Residue replacements in a minibinder against a decaprenylcistransferase

The target was a di-trans,poly-cis-decaprenylcistransferase from Actinomycetota, possibly a single domain of the protein.

Target sequence: MAGASSLSHVLLCAGTVAQWAATSPDEWRARINVVAQAAIGGGAAWATLVPTAAGTALDAESIRQQLISACGGVRYAEKIVMLPTGGVTVIVDVCADGKERIAAGATAVGASGEITEDRLAAALSAPAPNEPDLVIVLGPATQMPASLVWELAYAELVFFDADWHALDAEHLEMAIDDFTRRDRRFGGVDS

Starting binder, 65 residues: MTRFEFVDRLADIIDRMAAKDVNFSREQEQEIVDLFNEIARVGFEDDDVAEAFFDRYEEIIEEAQ

Structure prediction before any mutation:
């Protein structure tokens, strides 16, 4: 086994809200398992899935309800928590607007005290106990998704020019392998 | 620079890019990725480092327009 992995939480930014709304329950279960398998292989206990582009609020809520009713998801605020086989928790956050996510987090934090960077970071990654270490984006860097603002400050970033429908474990495993090699080369500065 | 300040400025750039039809070469895409990974490792708390990051990102965007 290569040196110690610093990966604890991988974030995958993949698929538009419209594409998610068109994804069947069987496809959802298969893709959640793909994400989970890759995260397990990298040593992460947490994965978060966010869309690349916004859709309608009706589509977003329809996706949440489908994940709950047909895929075994459990609601956590506006997120859906998925517990696929293998001990990884997968968070599906149907929000493609990083500024809206920050605003909602700040509102929640501000209700109980001062808004600090640490408190906001915890609120945005909850229920995960850590912020993402690795951010994987399906799409070219020409399309830096608006859903990722807070996360880009500290996470390692990888782009794959692949589509939501073509997502497979090999692509994700390659991104995780590349992260592990980078972390060893830099001595784990933020791990 | 604080994380709030960094993120606010980054969000403004991303919003402006979403409103434009910008086409990066493969080399430019790789440089953008390298910029983000370097700032994540080094830190934006040093204003000179943060300004260099934003100056180069904006320059790449201008070159692609």
């Amino acid at each position: 086994m290569a040196g110690a992995s610093s990966l604890s939480h991988v974030l995958l930014c993949a698929g538009t809200v419209a594409q998610w709304a068109a994804t069947s329950p069987d496809e959802w279960r298969a893709r959640i398992n793909v994400v989970a398998q890759a995260a397990i292989g990298g040593g992460a206990a947490w994965a978060t899935l966010v869309p690349t582009a916004a859709g309608t609020a009706l589509d977003a809520e329809s996706i949440r309800q489908q994940l709950i009713s047909a895929c075994g998801g459990v609601r956590y605020a506006e997120k859906i928590v998925m517990l696929p086989t293998g001990g990884v928790t997968v968070i599906v956050d149907v929000c493609a607007d990083g500024k809206e996510r920050i605003a909602a987090g700040a509102t929640a934090v501000g209700a109980s005290g001062e808004i600090t960077e640490d408190r906001l970071a915890a609120a945005l990654s909850a229920p995960a106990p850590n912020e993402p270490d690795l951010v994987i984006v399906l799409g070219p860097a020409t399309q830096m998704p608006a859903s990722l603002v807070w996360e880009l400050a500290y996470a390692e970033l990888v782009f794959f020019d692949a589509d939501w429908h073509a997502l497979d474990a090999e692509h994700l495993e390659m991104a995780i392998d590349d992260f592990t090699r980078r972390d060893r080369r830099f001595g784990g500065v933020d791990s | 620079m604080t994380r709030f300040e960094f993120v606010d400025r980054l969000a403004d750039i991303i919003d402006r890019m979403a409103a434009k039809d910008v086409n990066f070469s493969r080399e430019q895409e790789q440089e953008i990725v390298d910029l983000f990974n370097e700032i994540a490792r080094v830190g934006f708390e040093d204003d000179d480092v943060a300004e260099a990051f934003f100056d180069r990102y904006e320059e790449i965007i201008e070159e692609a327009q």

The target site combined a largely nonpolar surface around V149, W150, A153 and Y154, a loop running from P140 to M144, and a strand carrying E156, L157 and F159. The binder faced it with its first two helices and adjoining loops. Structures and binding outcomes alike came from computation, and nothing was measured. Each candidate was made from, and compared with, the best design so far, called the reference.

The first candidate, R41K in the binder's second helix, left predicted binding essentially unchanged. Arginine had rested against target F186, whereas lysine kept the positive charge but only grazed the ring, suggesting that this contact contributed little.

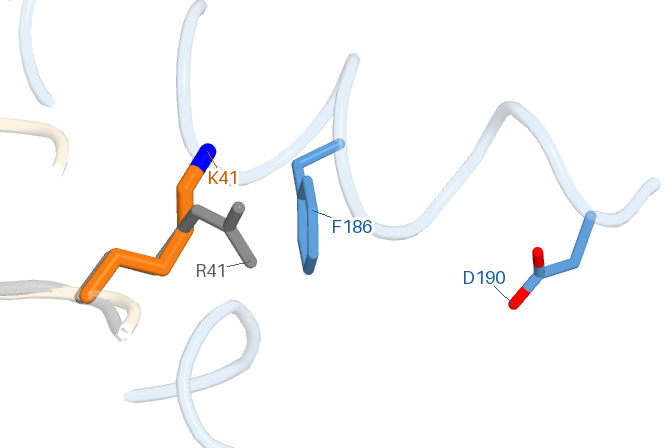
R41K near target F186 and D190, with the old side chain in gray, the new one in orange and target residues in blue. The close-ups each come from a single predicted structure, whose polar contacts are dashed; some don't hold up in repeat predictions, and the text doesn't count them.

With R41L, computed binding went up. Leucine gave up the contact with target F186 and found no lasting replacement, so the contacts did not explain the gain, although leucine is well suited to a helix. This candidate became the reference.

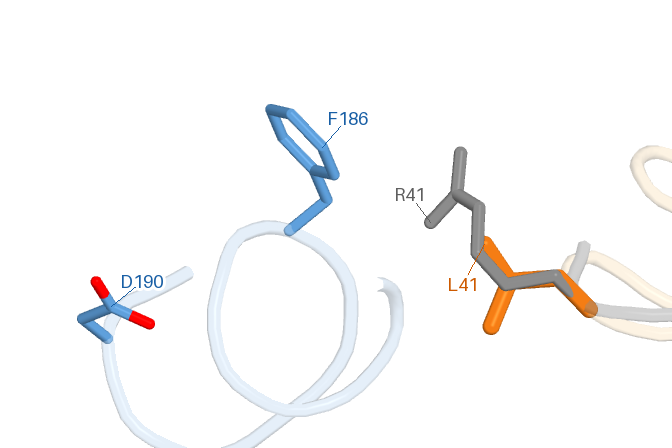
R41L with target F186 and D190.

V7A+E29Q+F44M outperformed the reference in silico. In the first helix, the smaller A7 stayed against target W150 but left V149, which binder L10 now reached. In the second helix, Q29 kept target A141, exchanged T142 for F159 and hydrogen-bonded to the backbone of Q143; unlike glutamate, glutamine can donate such a bond. Loop residue M44 covered target A153 and Y154 as phenylalanine had. No replacement could be credited individually, and all three joined R41L in the new reference.

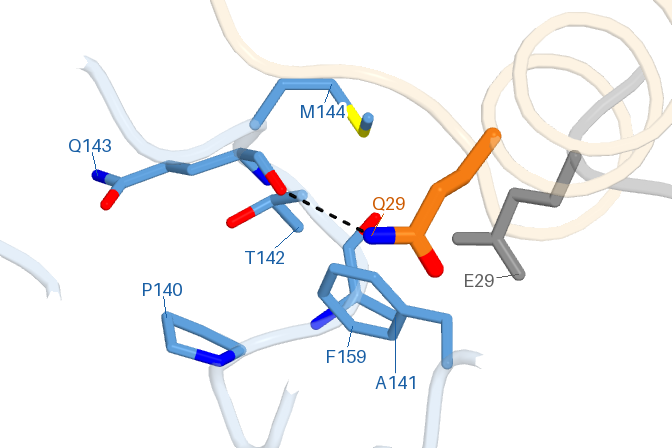
E29Q with the target loop from P140 to M144 and F159.

Predicted binding was much weaker for A7V+Q29E+A40N. V7 regained target V149, but E29 lost the bond to the Q143 backbone. In the second helix, N40 added a backbone hydrogen bond to alanine's simple contact with target Y154, while binder E45 lost its own bond to that tyrosine. The two reversions, crowding at position 40, or both might have been responsible.

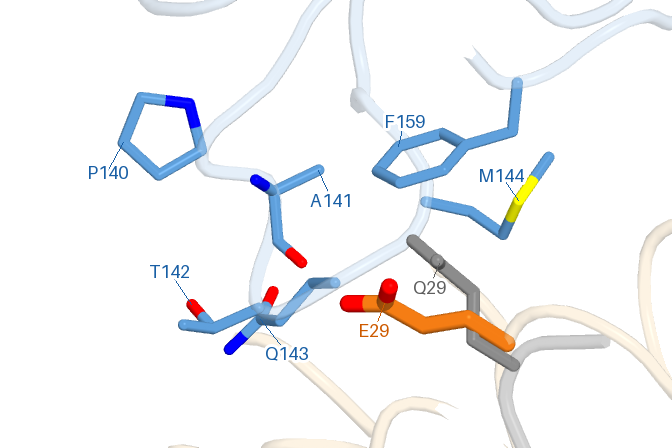
Q29E with target P140 to M144 and F159.

E45A, in the loop after the second helix, was predicted to be deleterious. Alanine could not maintain glutamate's hydrogen bond to target Y154, and binder N23, F24 and Q29 also lost interactions with target T142 and Q143. The glutamate may therefore have helped to seat the whole binder.

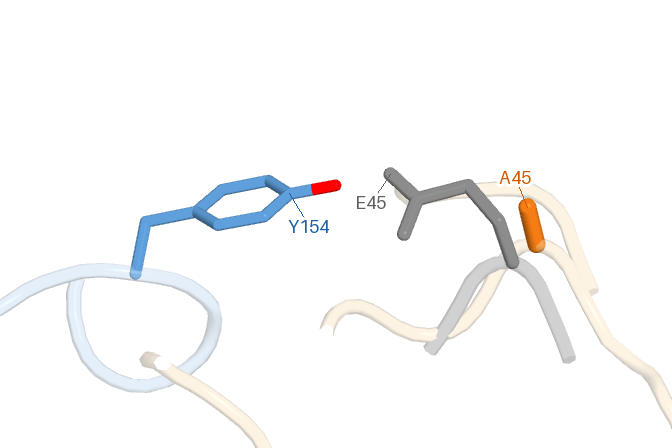
E45A beside target Y154.

I14V, in the first helix, was predicted to be neutral. Both branched, nonpolar side chains touched target A146, so isoleucine's extra carbon appeared dispensable. The reference kept I14.

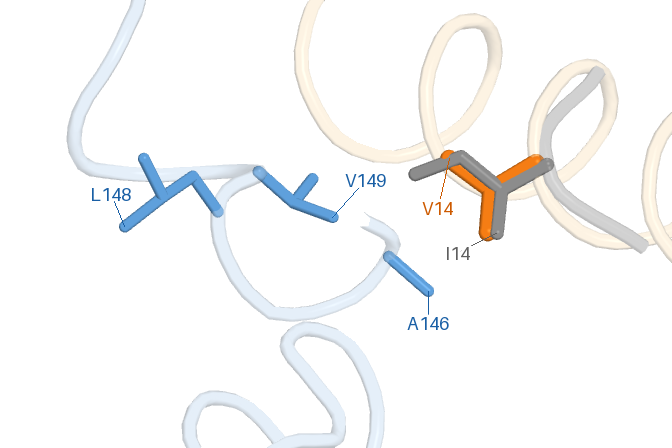
I14V with target A146, L148 and V149.

Computed binding fell sharply with F36R. From the second helix, phenylalanine had nestled among target M144, L152 and L157. Arginine hydrogen-bonded to the backbone of L152 and A155, but retained only L152 of that nonpolar group, and binder V33 and N37 lost their packing against L157. The new bonds probably could not repay the cost of putting a charge in a hydrophobic patch.

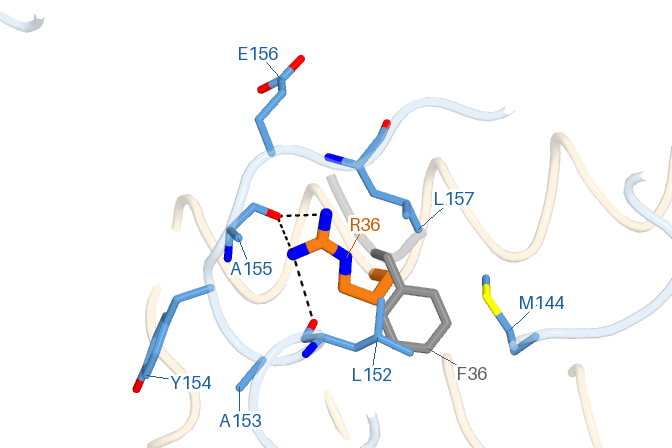
F36R among target M144 and L152 to L157.

N37R, at the neighboring position, also underperformed by a wide margin in silico. Asparagine had lain against target L157 and hydrogen-bonded to its backbone. Arginine instead formed a salt bridge with target E156, while approaching the like-charged R182. A short amide fitted to the strand seemed more valuable than a long side chain reaching into mixed charges.

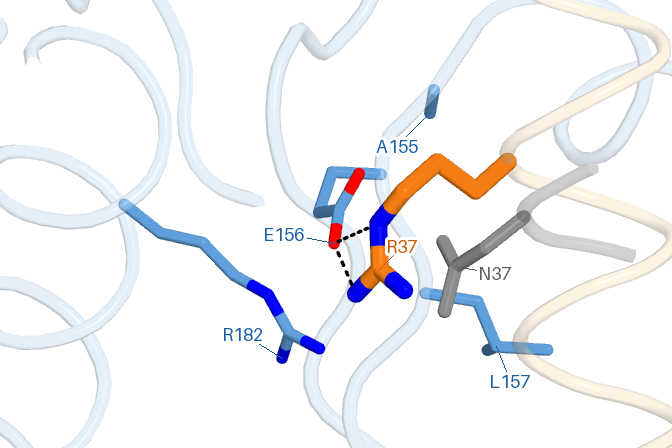
N37R with target A155, E156, L157 and R182.

For A7I+V33G+N37Q, predicted binding was far weaker. I7 reached target V149 as well as W150, while binder L10 lost V149 and F4 lost I115 and L120. G33 all but gave up valine's contacts with target L157 and F159, and glycine also tends to destabilize helices. Q37 hydrogen-bonded to target E156 in place of L157. Any of these changes could have contributed.

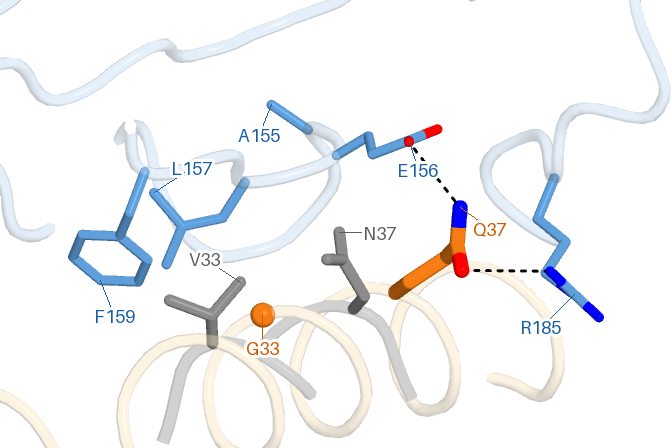
N37Q and V33G with target A155 to L157, F159 and R185.

R26Y, early in the second helix, lowered computed binding. Arginine had only brushed target A141 and D161, and tyrosine made no persistent contact. Losing a positive charge near D161 may have mattered, but such faint contacts offered no firm explanation.

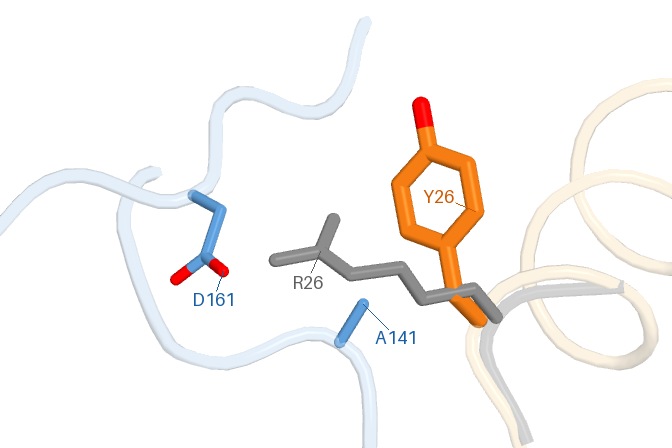
R26Y near target A141 and D161.

N23E, in the loop between the first two helices, made little difference to predicted binding. Glutamate still touched target T142 but lacked asparagine's hydrogen bond to it, suggesting that this bond was not essential. The reference was retained.

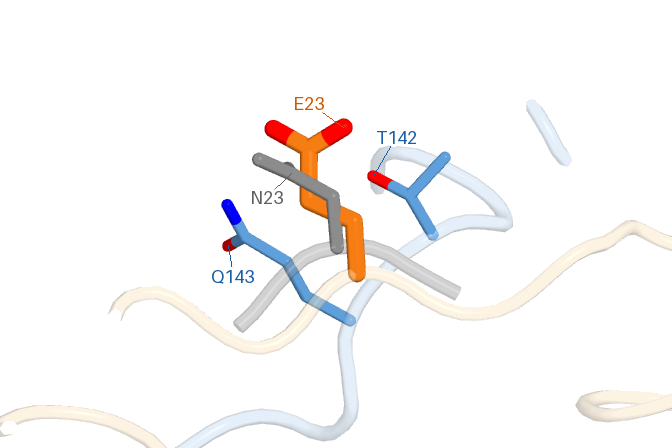
N23E beside target T142 and Q143.

F4L+A7V+Q29E was predicted to be strongly deleterious. Near the start of the first helix, F4 had spanned target I115, T116, E117, L120 and W150, whereas leucine reached only L120 and W150. V7 again touched target V149, and E29 lost both F159 and the bond to Q143. The smaller footprint was a plausible cause, but the same two reversions had appeared in an earlier weak candidate.

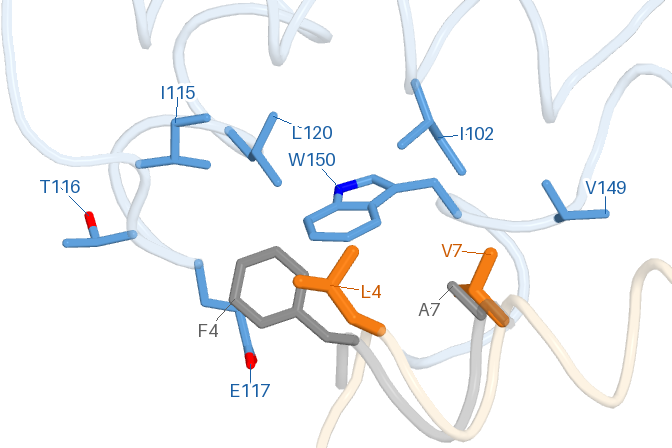
F4L and A7V with nearby target residues, including I115, L120, V149 and W150.

F4A+A7Q+A11E greatly underperformed the reference in silico. No reliable binding arrangement emerged, so new contacts could not be assigned. The replacements removed the ring at position 4 and put larger polar groups where alanines had met target W150 and K99. Together they may have left the first helix too little nonpolar surface.

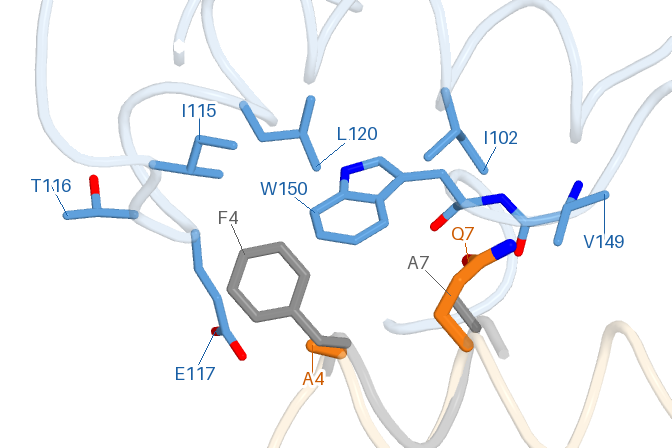
F4A and A7Q with nearby target residues, including I115, L120, V149 and W150.

Computed binding dropped steeply for F6N+F24Y+Q29R, and the binder's position was again uncertain. In the reference, F6 in the first helix touched target A153, loop residue F24 lay against T142 with a hydrogen bond between their backbones, and Q29 bonded to Q143. With all three sites altered, the loss could not be traced to one.

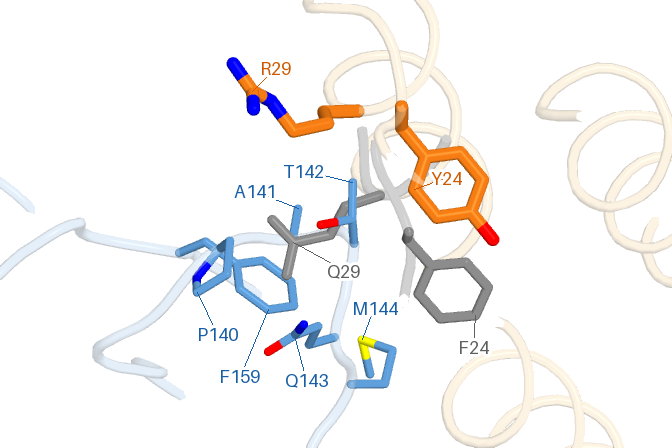
Q29R and F24Y with target P140 to M144 and F159.

L10F+I14V+N37H weakened predicted binding. The larger F10 added target M144 and L152 to leucine's contact with V149, and V14 kept A146. H37 turned from target L157 to hydrogen-bond with E156, while binder F6, Q29 and I32 each lost an interaction. Since I14V alone had been neutral, suspicion fell on the other two replacements.

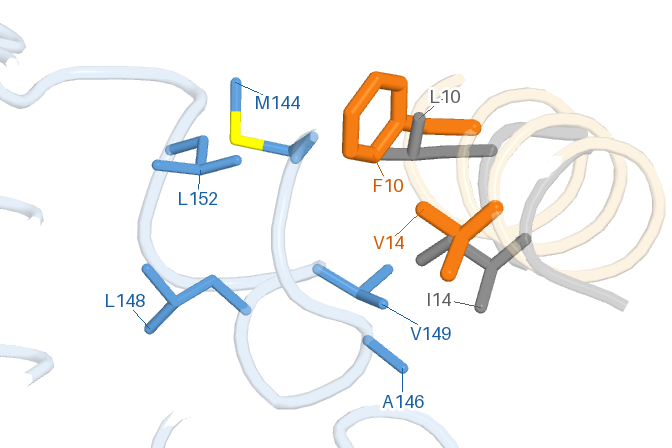
L10F and I14V with target M144, A146, L148, V149 and L152.

With M44R, computed binding went down. Arginine gained a salt bridge to target E117 and a hydrogen bond to Y154, but lost methionine's contact with A153, as did binder R3. Nonpolar coverage of this spot, which phenylalanine had also provided, seemed preferable to the added polar bonds.

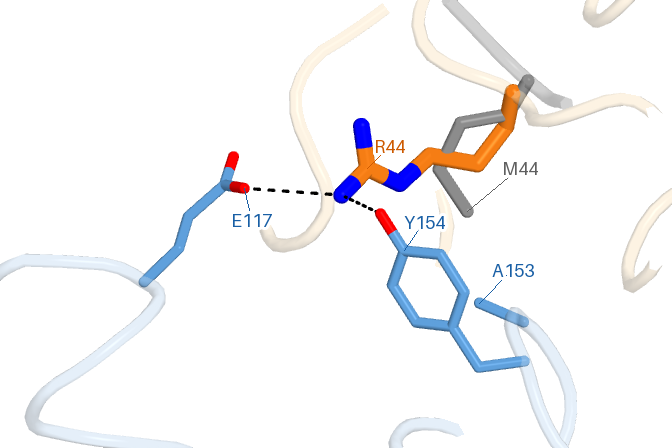
M44R with target E117, A153 and Y154.

F6K+I14M+D21G gave much weaker predicted binding, and the complex could not be modelled with confidence. Lysine placed a charge where F6 had met target A153, methionine replaced the branched side chain beside A146, and glycine may have loosened a loop where D21 had only skimmed target Q143. Their separate effects remained unknown.

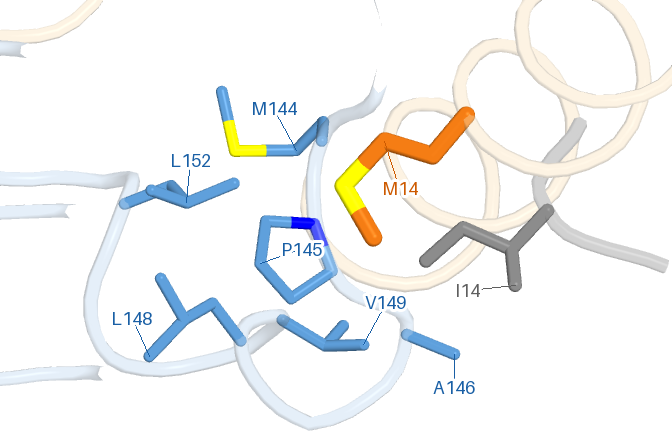
I14M with target M144 to A146, L148, V149 and L152.

The best design overall was thus V7A+E29Q+R41L+F44M. Its predicted binding was far stronger than that of the starting binder, and its interface was modelled with confidence.

Final sequence: MTRFEFADRLADIIDRMAAKDVNFSREQQQEIVDLFNEIALVGMEDDDVAEAFFDRYEEIIEEAQ

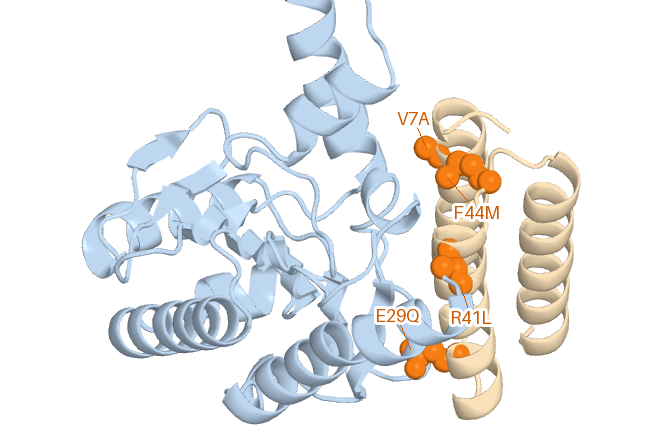
The final complex, with the target in pale blue, the binder in pale orange and side chains that differ from the start as orange spheres.

For this target, the predictions favored nonpolar coverage supported by well-placed hydrogen bonds. The clearest preferences were binder F36 against target M144, L152 and L157, the short amide of N37 at the L157 backbone, E45 bonded to target Y154, and a nonpolar residue at binder position 44 over target A153 and Y154. Leucine was favored at binder position 41 and arginine over tyrosine at 26, for less evident reasons, while positions 14 and 23 tolerated valine and glutamate, respectively.

Evidence from combined replacements more tentatively favored aromatic rings at binder positions 4 and 6, a small residue at 7 beside target W150, glutamine at 29 for the target Q143 backbone, and valine at 33 against the strand. Binder R3 and D15 formed modelled salt bridges with target E131 and K99, but were never varied. Above all, the predictions argued against arginine at binder positions 36, 37 and 44, where new polar bonds came at the expense of close packing.